# Side-chain edits in a minibinder designed against shikimate kinase

The target was shikimate kinase from Candidatus Coproplasma.

Target sequence: MNIVLCGMMGCGKTVVSAELARLTGLERVDTDEEIVKKYGRIADIFSKYGEERFREIEREVVAQISSRSGIIIATGGGCVLSEENVSNLKRGGKIFFLQAEVPTLIKRLEGDTERPLLAGDAAQRIAQLLAVRTPIYTAAADEVVVTDGNSPAYIAKLIASKCGLGVRG

Starting binder: SPAAKALREMRKELEEAVEASDPDSEAAKAIKLMFKLADELKAEYPEFKDLDDGTLMDMLEAMIVEKRMR

Structure prediction before any mutation:
């Protein structure tokens, strides 16, 4: 069975999936990494071919990855907006939505900076995007995991337990 | 086309922003630049009028992942 993580950029997909791999010994795969490996630079795909081609490539990558067994799949933020991708990912895996509140997302995205870069308009646009996407992520997922106030290690242990997996020390 | 050229210039600016940013402010600067550039494209070119913030955020996320593969 595959472990699939979805959610907005900044929700913790990268750090939680890496911690899951460490705890379980399972291979970690990222859908955006696979797109880059097979098709090259992301910006070139968008500038030459547009969004439609990027989503077509993403669907192809998801179909290939989801046919594997016993891996951890970190998905790009738009991946589970496709019903085809959700169907493929659920066939051999369990989808976890890593939910984070807007203030937490902003803080994670800004990093360690003394001056907030995303205040005002940018923060509002992220909040609006999350309001649109949260119902979609919730519907796609088998489980919702709130990440606010919890360490990546705690979240990874929780997910591993929900999948019936032992934890490596 | 002028729209295609403008999109290629946006790509170049985003690539430079992602590459030049330090790790602790990389995403924030890139997101702010991305929204600014997307607004400019939408204002100038009718074919980008409906360009989605979600799509732009997904593109930026994938570019950050790409940078980290280096």
């Amino acid at each position: 069975m595959n472990i699939v993580l979805c959610g907005m950029m900044g929700c913790g997909k990268t750090v939680v999936s890496a911690e899951l791999a460490r705890l379980t010994g399972l291979e970690r795969v990222d859908t955006d990494e696979e797109i880059v490996k097979k098709y090259g630079r992301i910006a070139d795909i968008f500038s030459k071919y547009g969004e439609e081609r990027f989503r077509e490539i993403e669907r192809e990558v998801v179909a290939q990855i989801s046919s594997r067994s016993g891996i951890i799949i970190a998905t790009g933020g738009g991946c589970v907006l496709s019903e085809e991708n959700v169907s493929n990912l659920k066939r051999g895996g369990k989808i976890f939505f890593l939910q984070a509140e807007v203030p937490t997302l902003i803080k994670r995205l800004e990093g360690d900076t003394e001056r907030p870069l995303l205040a005002g308009d940018a923060a509002q646009r992220i909040a609006q995007l999350l309001a649109v996407r949260t119902p979609i992520y919730t519907a796609a997922a088998d489980e919702v995991v709130v990440t606010d106030g919890n360490s990546p290690a705690y979240i990874a242990k929780l997910i591993a337990s929900k999948c019936g997996l032992g934890v490596r020390g | 086309s002028p729209a295609a050229k403008a999109l290629r210039e946006m790509r170049k600016e985003l690539e430079e922003a992602v590459e030049a940013s330090d790790p602790d402010s990389e995403a924030a600067k890139a997101i702010k630049l991305m929204f600014k550039l997307a607004d400019e494209l939408k204002a100038e070119y009718p074919e980008f009028k409906d360009l989605d913030d979600g799509t732009l955020m997904d593109m930026l996320e994938a570019m950050i992942v790409e940078k980290r593969m280096r």

All structures and binding outcomes described here were predicted by computation, and none was measured.

## Helix 3 and the nonpolar patches of the target

The first step applied E44A/L60I to the starting binder, and predicted affinity rose. Binder position 44, in helix 2, had no stable contact with the target as either glutamate or alanine. In helix 3, L60 had also lacked one, whereas I60 grazed target M9. Isoleucine branches closer to the backbone than leucine and may have fitted better beside that methionine, but so light a contact explained little, and neither edit was tested alone. This variant became the reference, the best design so far and the basis for further edits.

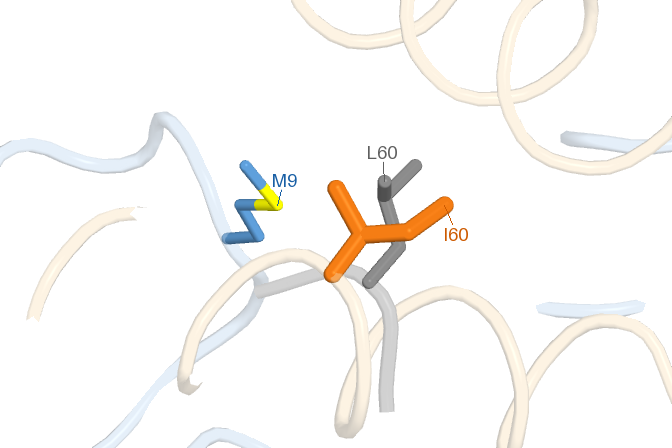
L60I is shown beside target M9, with the old side chain in gray, the new one in orange and the target in blue. These views use one predicted model apiece and draw its polar contacts as dashes; the text follows the consensus of the predictions, so the two can differ.

Step 2, S25T/F35Y/M57K, came out far behind in the prediction. In the binder's helix 2, F35 had packed against target R125 and I126, while Y35 kept only R125. Binder M57, in helix 3, had rested on target L129; K57 reached M8 and M9 as well, but brought a charge among nonpolar side chains, which probably carried a desolvation cost. The loop residue T25 newly brushed target L109 and E110. The binder shifted, losing the salt bridge from its D53 to target R125, and the edits were discarded.

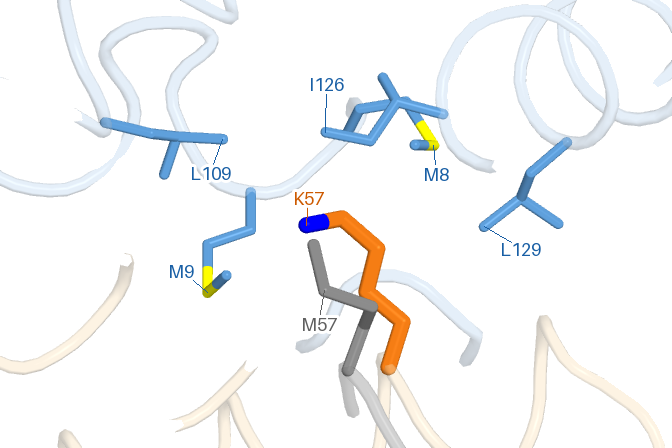
M57K is shown with target M8, M9, L109, I126 and L129.

With E9A/M63L in step 3, the modelled interaction got stronger. Binder position 9, in helix 1, made no lasting target contact before or after. In helix 3, M63 had packed against target I42, and L63 covered both I42 and A43, a small nonpolar patch that plausibly suited the more compact, less flexible leucine. Binder A28 also gained a backbone hydrogen bond with target L109, and binder A62 met target F54. The two edits could not be credited separately, and both entered the reference.

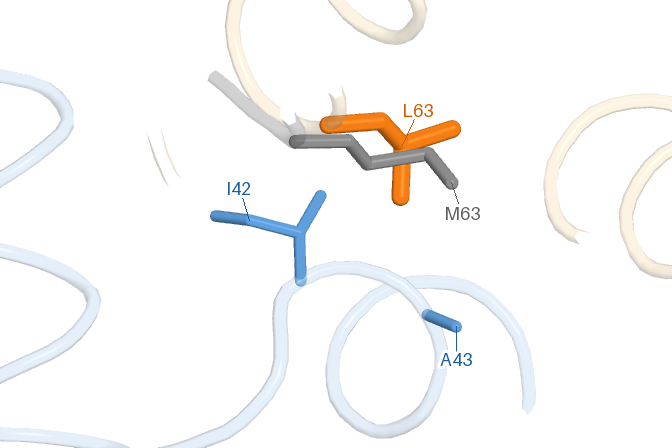
M63L is shown against target I42 and A43.

## Outlying positions and the contacts of helices 2 and 3

In step 4, A6I/A17L/L37D underperformed the reference in silico. None of these binder positions, two in helix 1 and one in helix 2, held a steady contact with the target in either form. Binder D39 did come close to target D121, a pairing of like charges. Replacing leucine with aspartate, a poor helix former, may also have unsettled helix 2, though the contacts did not establish a cause. The reference was retained.

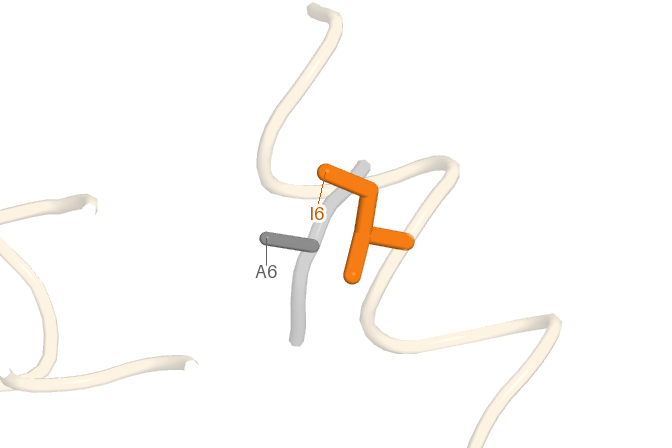
A6I is shown with no target residue near enough to be drawn.

Step 5 introduced F35A/E66G and gave a large predicted loss. The ring of binder F35 had lain against target A122, R125 and I126, whereas alanine scarcely reached R125. Binder E66, in helix 3, had packed against target V36, R41 and I42 and hydrogen-bonded to the I42 backbone; glycine left only a faint contact with V36. Binder R11 and E15, in helix 1, also lost their links to target F46 and R41. Stripping side chains from separate parts of the interface probably removed too much support, and neither edit was kept.

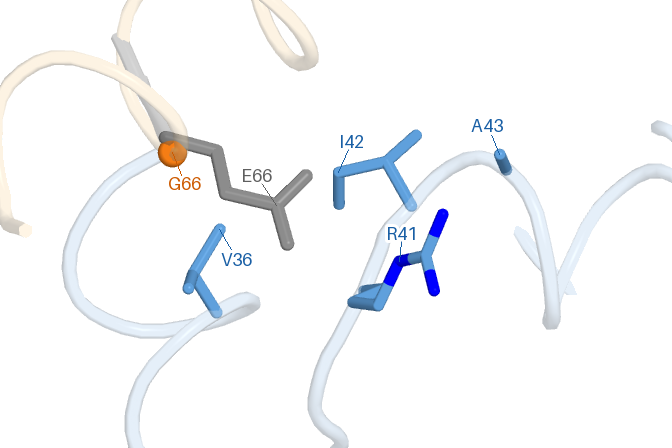
E66G is shown with target V36, R41, I42 and A43.

Predicted affinity also fell sharply for F35I/E66G, in step 6. Isoleucine preserved more of binder F35's packing than alanine had, retaining target R125 and I126 though not A122. Binder G66 again lacked the glutamate's hydrogen bond, and the pose moved. The shared E66G edit was thus a plausible cause of both losses, but it was never tested alone, and a need for phenylalanine at position 35 remained possible.

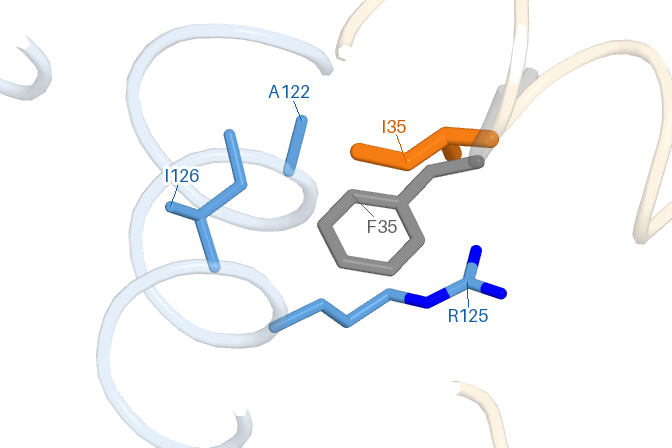
F35I is shown with target A122, R125 and I126, the old binder overlaid on the new pose.

## Helices 2 and 3 beside the target's loops

Step 7, I31H/E61I, left the modelled interaction much weaker. Binder I31, in helix 2, had sat among target M9, L109 and L118. Histidine hydrogen-bonded to the M9 backbone and packed against M9 and I126, but left both leucines. In helix 3, binder E61 had formed a salt bridge with target K13 and a hydrogen bond to the G77 backbone, while I61 kept only the packing against M9. The binder was displaced. The carboxylate's polar bonds may have been worth more than its unfavorable proximity to target D32 cost, although I31H confounded that reading.

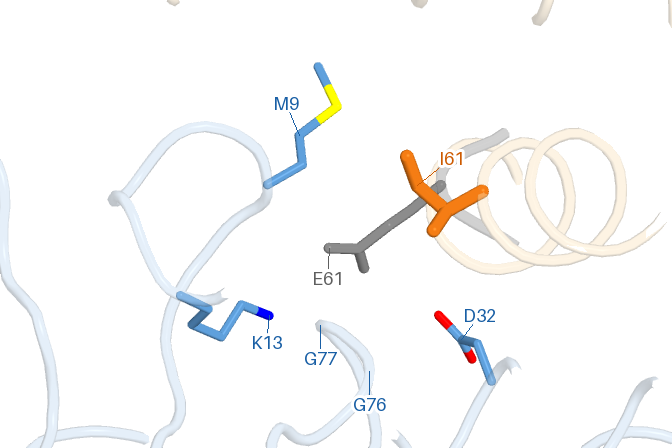
E61I is shown with target M9, K13, D32, G76 and G77.

K32R/D58S, in step 8, fell far behind the reference in the prediction. The variant could not be placed reliably on the target, so only the former contacts were informative. Binder K32, in helix 2, had merely skimmed target L117 and L118. Binder D58, in helix 3, had formed salt bridges with target R55 and R133, packed against G77 and hydrogen-bonded to the G78 backbone. Neutral serine could not balance those arginines, making D58S the likelier cause.

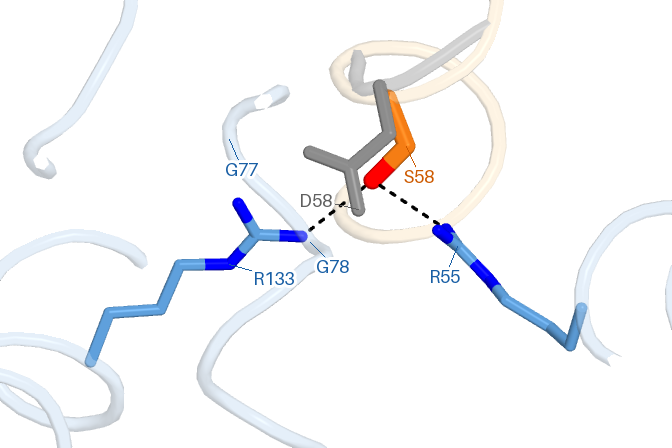
D58S is shown with target R55, G77, G78 and R133.

## The C-terminal end of helix 3

Step 9 combined K42E/L63A, and predicted affinity dropped steeply. Binder K42, in helix 2, had been near the like charge of target R125, but reversing its charge produced no salt bridge or other stable contact. Shortening binder L63 to alanine abolished its packing against target I42 and A43. The pose changed, and binder R11 and E15 lost their partners. Together with the methionine and leucine variants, this suggested that position 63 needed enough nonpolar bulk to reach the target.

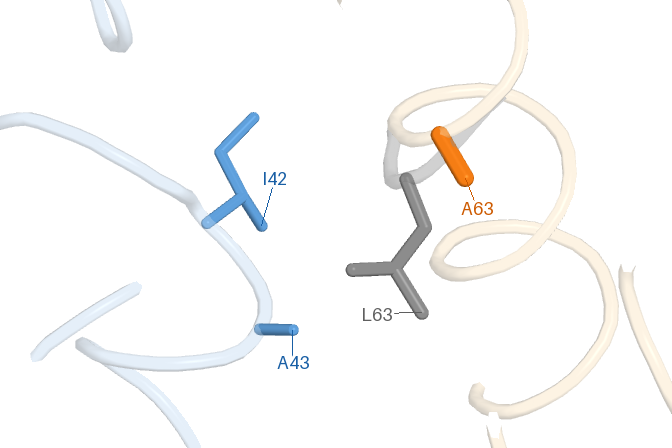
L63A is shown opposite target I42 and A43.

A large predicted loss followed R8K/M69I in step 10. Binder R8, in helix 1, had lightly touched target S47, a contact that lysine did not hold. Near the end of helix 3, binder M69 had extended across target E33, V36 and K37, whereas the shorter, branched isoleucine missed K37. The binder settled differently, again without the R11 and E15 contacts. Reach may have mattered at both edited sites, but these small local changes did not fully explain so large an effect.

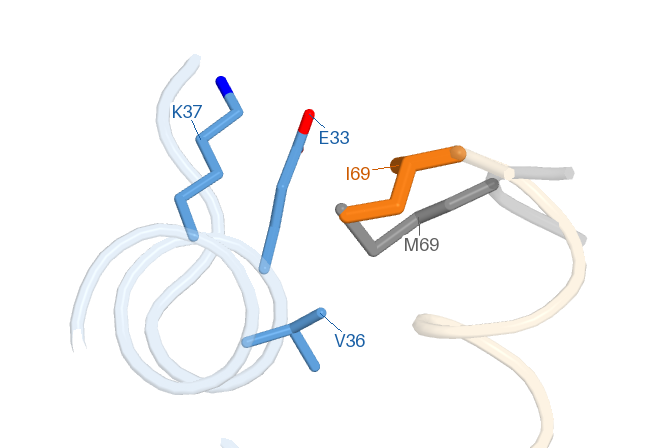
M69I is shown with target E33, V36 and K37.

## The start of helix 3 and target R125 and R133

In step 11, E26P/G54L underperformed by a wide margin in silico. Binder G54 had made a backbone hydrogen bond to target R133; leucine kept it and added packing against L129, V132 and R133. In helix 2, binder E26 had lacked a steady contact, and P26 just reached target G10. The pose shifted, bringing binder D52 near target E51 and binder R70 near target R41, both like-charge pairs. Leucine may have wedged the helix away from its seat, or proline may have altered helix 2. Either way, the added packing did not compensate.

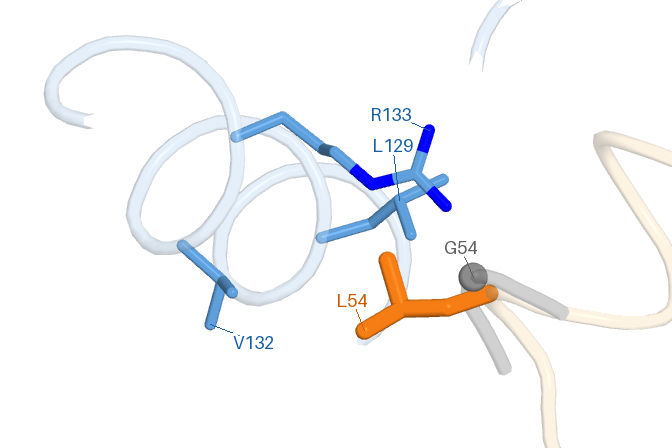
G54L is shown with target L129, V132 and R133.

The modelled interaction weakened greatly with D39Y/D53W in step 12. Binder D39, in helix 2, and D53, in helix 3, had each formed a salt bridge with target R125. Tyrosine made only glancing contact with that arginine, and tryptophan packed against it. Aromatic rings can pair well with arginine, but here they appeared to be poor substitutes for negative charge.

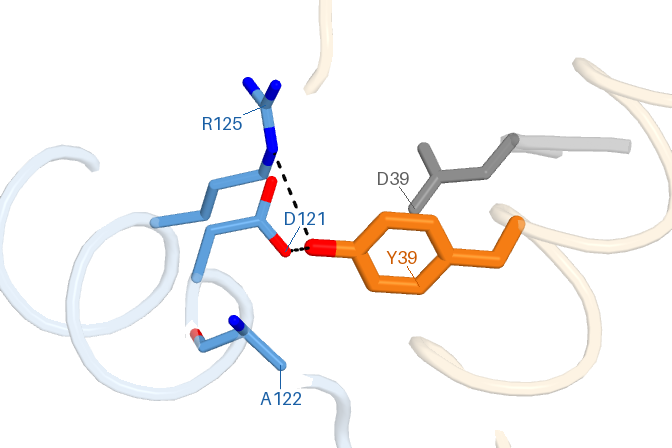
D39Y is shown with target D121, A122 and R125, the old binder superposed on the new pose.

Step 13, D52E/D53E, also came out far behind in the prediction. The binder's loop residue D52 had grazed target R133, and E52 had no persistent contact. Binder E53 preserved the salt bridge to target R125, yet the pose moved and binder R11 and E15 disengaged. Because the charges were unchanged, geometry was the likelier explanation: aspartate's shorter side chain may have better suited the turn into helix 3. The reference remained the design from step 3.

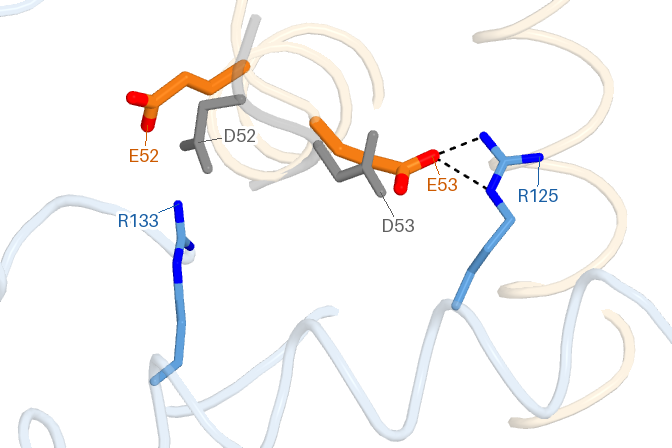
D53E and D52E are shown with target R125 and R133.

## The periphery and the helix 3 contact face

In step 14, A17L/A20R/R68Q outperformed the reference in silico. Binder positions 17 and 20, in helix 1, and 68, in helix 3, had no stable target contacts before or after. The only change noted elsewhere was that binder A62 left target F54, so the contacts did not account for the predicted gain. An effect on the binder's own fold or surface charge was possible. A17L had also appeared in step 4, which showed that it was not enough to decide an outcome. All three edits were carried into the new reference.

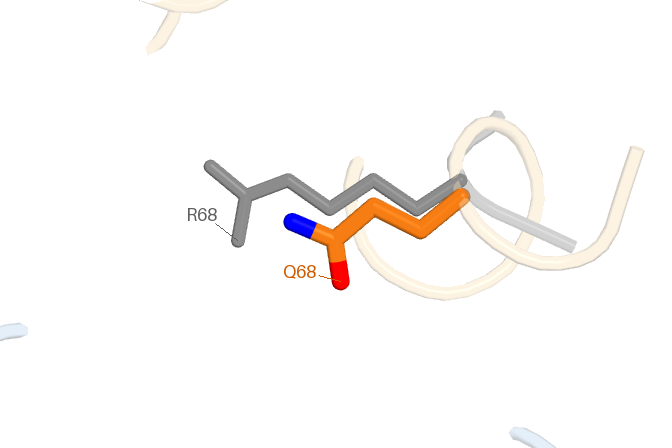
R68Q is shown without target residues, none being close enough to draw.

Step 15 made the edits A27W/T55Q/E61L, and predicted affinity fell heavily. No trustworthy binding pose emerged. Binder A27, in helix 2, had lain just within reach of target M9 and L109, possibly leaving too little room for tryptophan. Binder T55, in helix 3, had packed against and hydrogen-bonded to target E51, an arrangement the longer glutamine might not reproduce. Leucine at binder position 61, like isoleucine earlier, had no means of bonding to target K13 or the G77 backbone. Any of these edits could have contributed.

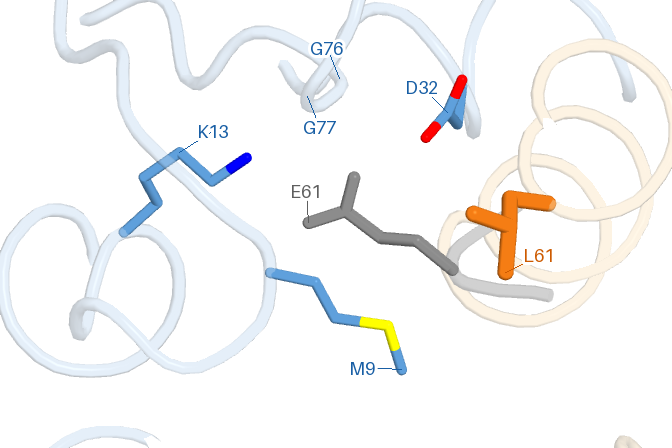
E61L is shown with target M9, K13, D32, G76 and G77, the variant overlaid on the earlier design's pose.

Step 16, R8A/D24L/V65Y, produced a large predicted loss. Binder R8 had packed against target S47, which alanine did not reach. The loop residue at binder position 24 only skimmed the target around L109 to D112, as either aspartate or leucine. In helix 3, binder V65 had rested on target D32 and E33; tyrosine kept both, added D30 and hydrogen-bonded to R28 and E33. However, binder M69 lost target K37, and binder F35 lost a backbone hydrogen bond to target R125. The larger ring may have disturbed the helix's seating, although its effect was not isolated.

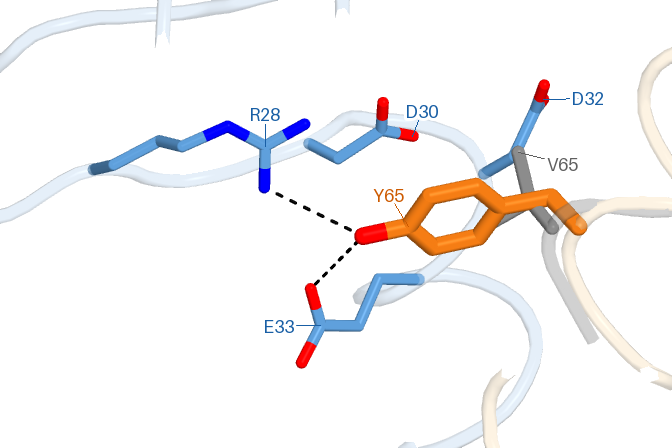
V65Y is shown with target R28, D30, D32 and E33.

## The interface as a whole

The best design was the reference from step 14, which carried E9A/A17L/A20R/E44A/L60I/M63L/R68Q. It came out far ahead of the starting binder in the prediction, with a confidently modelled interface.

Final binder: SPAAKALRAMRKELEELVERSDPDSEAAKAIKLMFKLADELKAAYPEFKDLDDGTLMDMIEALIVEKQMR

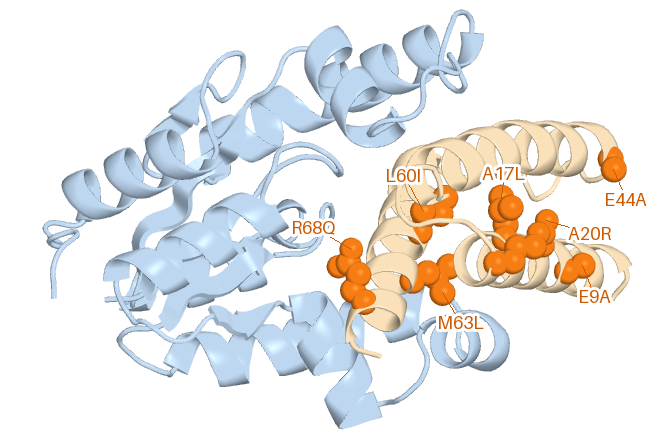
The final complex is shown with the target in pale blue, the binder in pale orange and the side chains that differ from the start as orange spheres.

The predictions favored a binder that presented acidic side chains to the target's basic residues and backbone: D58 to target R55, R133 and G78, E61 to K13 and G77, D39 and D53 to R125, and E66 to the I42 backbone. Binder T55 added a hydrogen bond to target E51. From helix 1, binder R11 and E15 engaged target F46 and R41, contacts that often vanished when the pose shifted.

Around this polar network, the predictions favored well-fitted nonpolar side chains: binder I31 against target M9, L109 and L118, F35 against A122, R125 and I126, M57 and I60 against M9, L63 against I42, and M69 across E33, V36 and K37. Small residues at binder positions 27 and 54, and valine at 65, were preferred to the bulkier ones tried.

Since edits always came in groups, these preferences were inferences. The predictions argued against removing or lengthening the interface carboxylates, placing charge among the nonpolar contacts, truncating the packing residues, and adding bulk merely to touch more of the target. The predicted gains came from designs that kept the polar network intact and combined conservative nonpolar swaps with edits away from the contact face.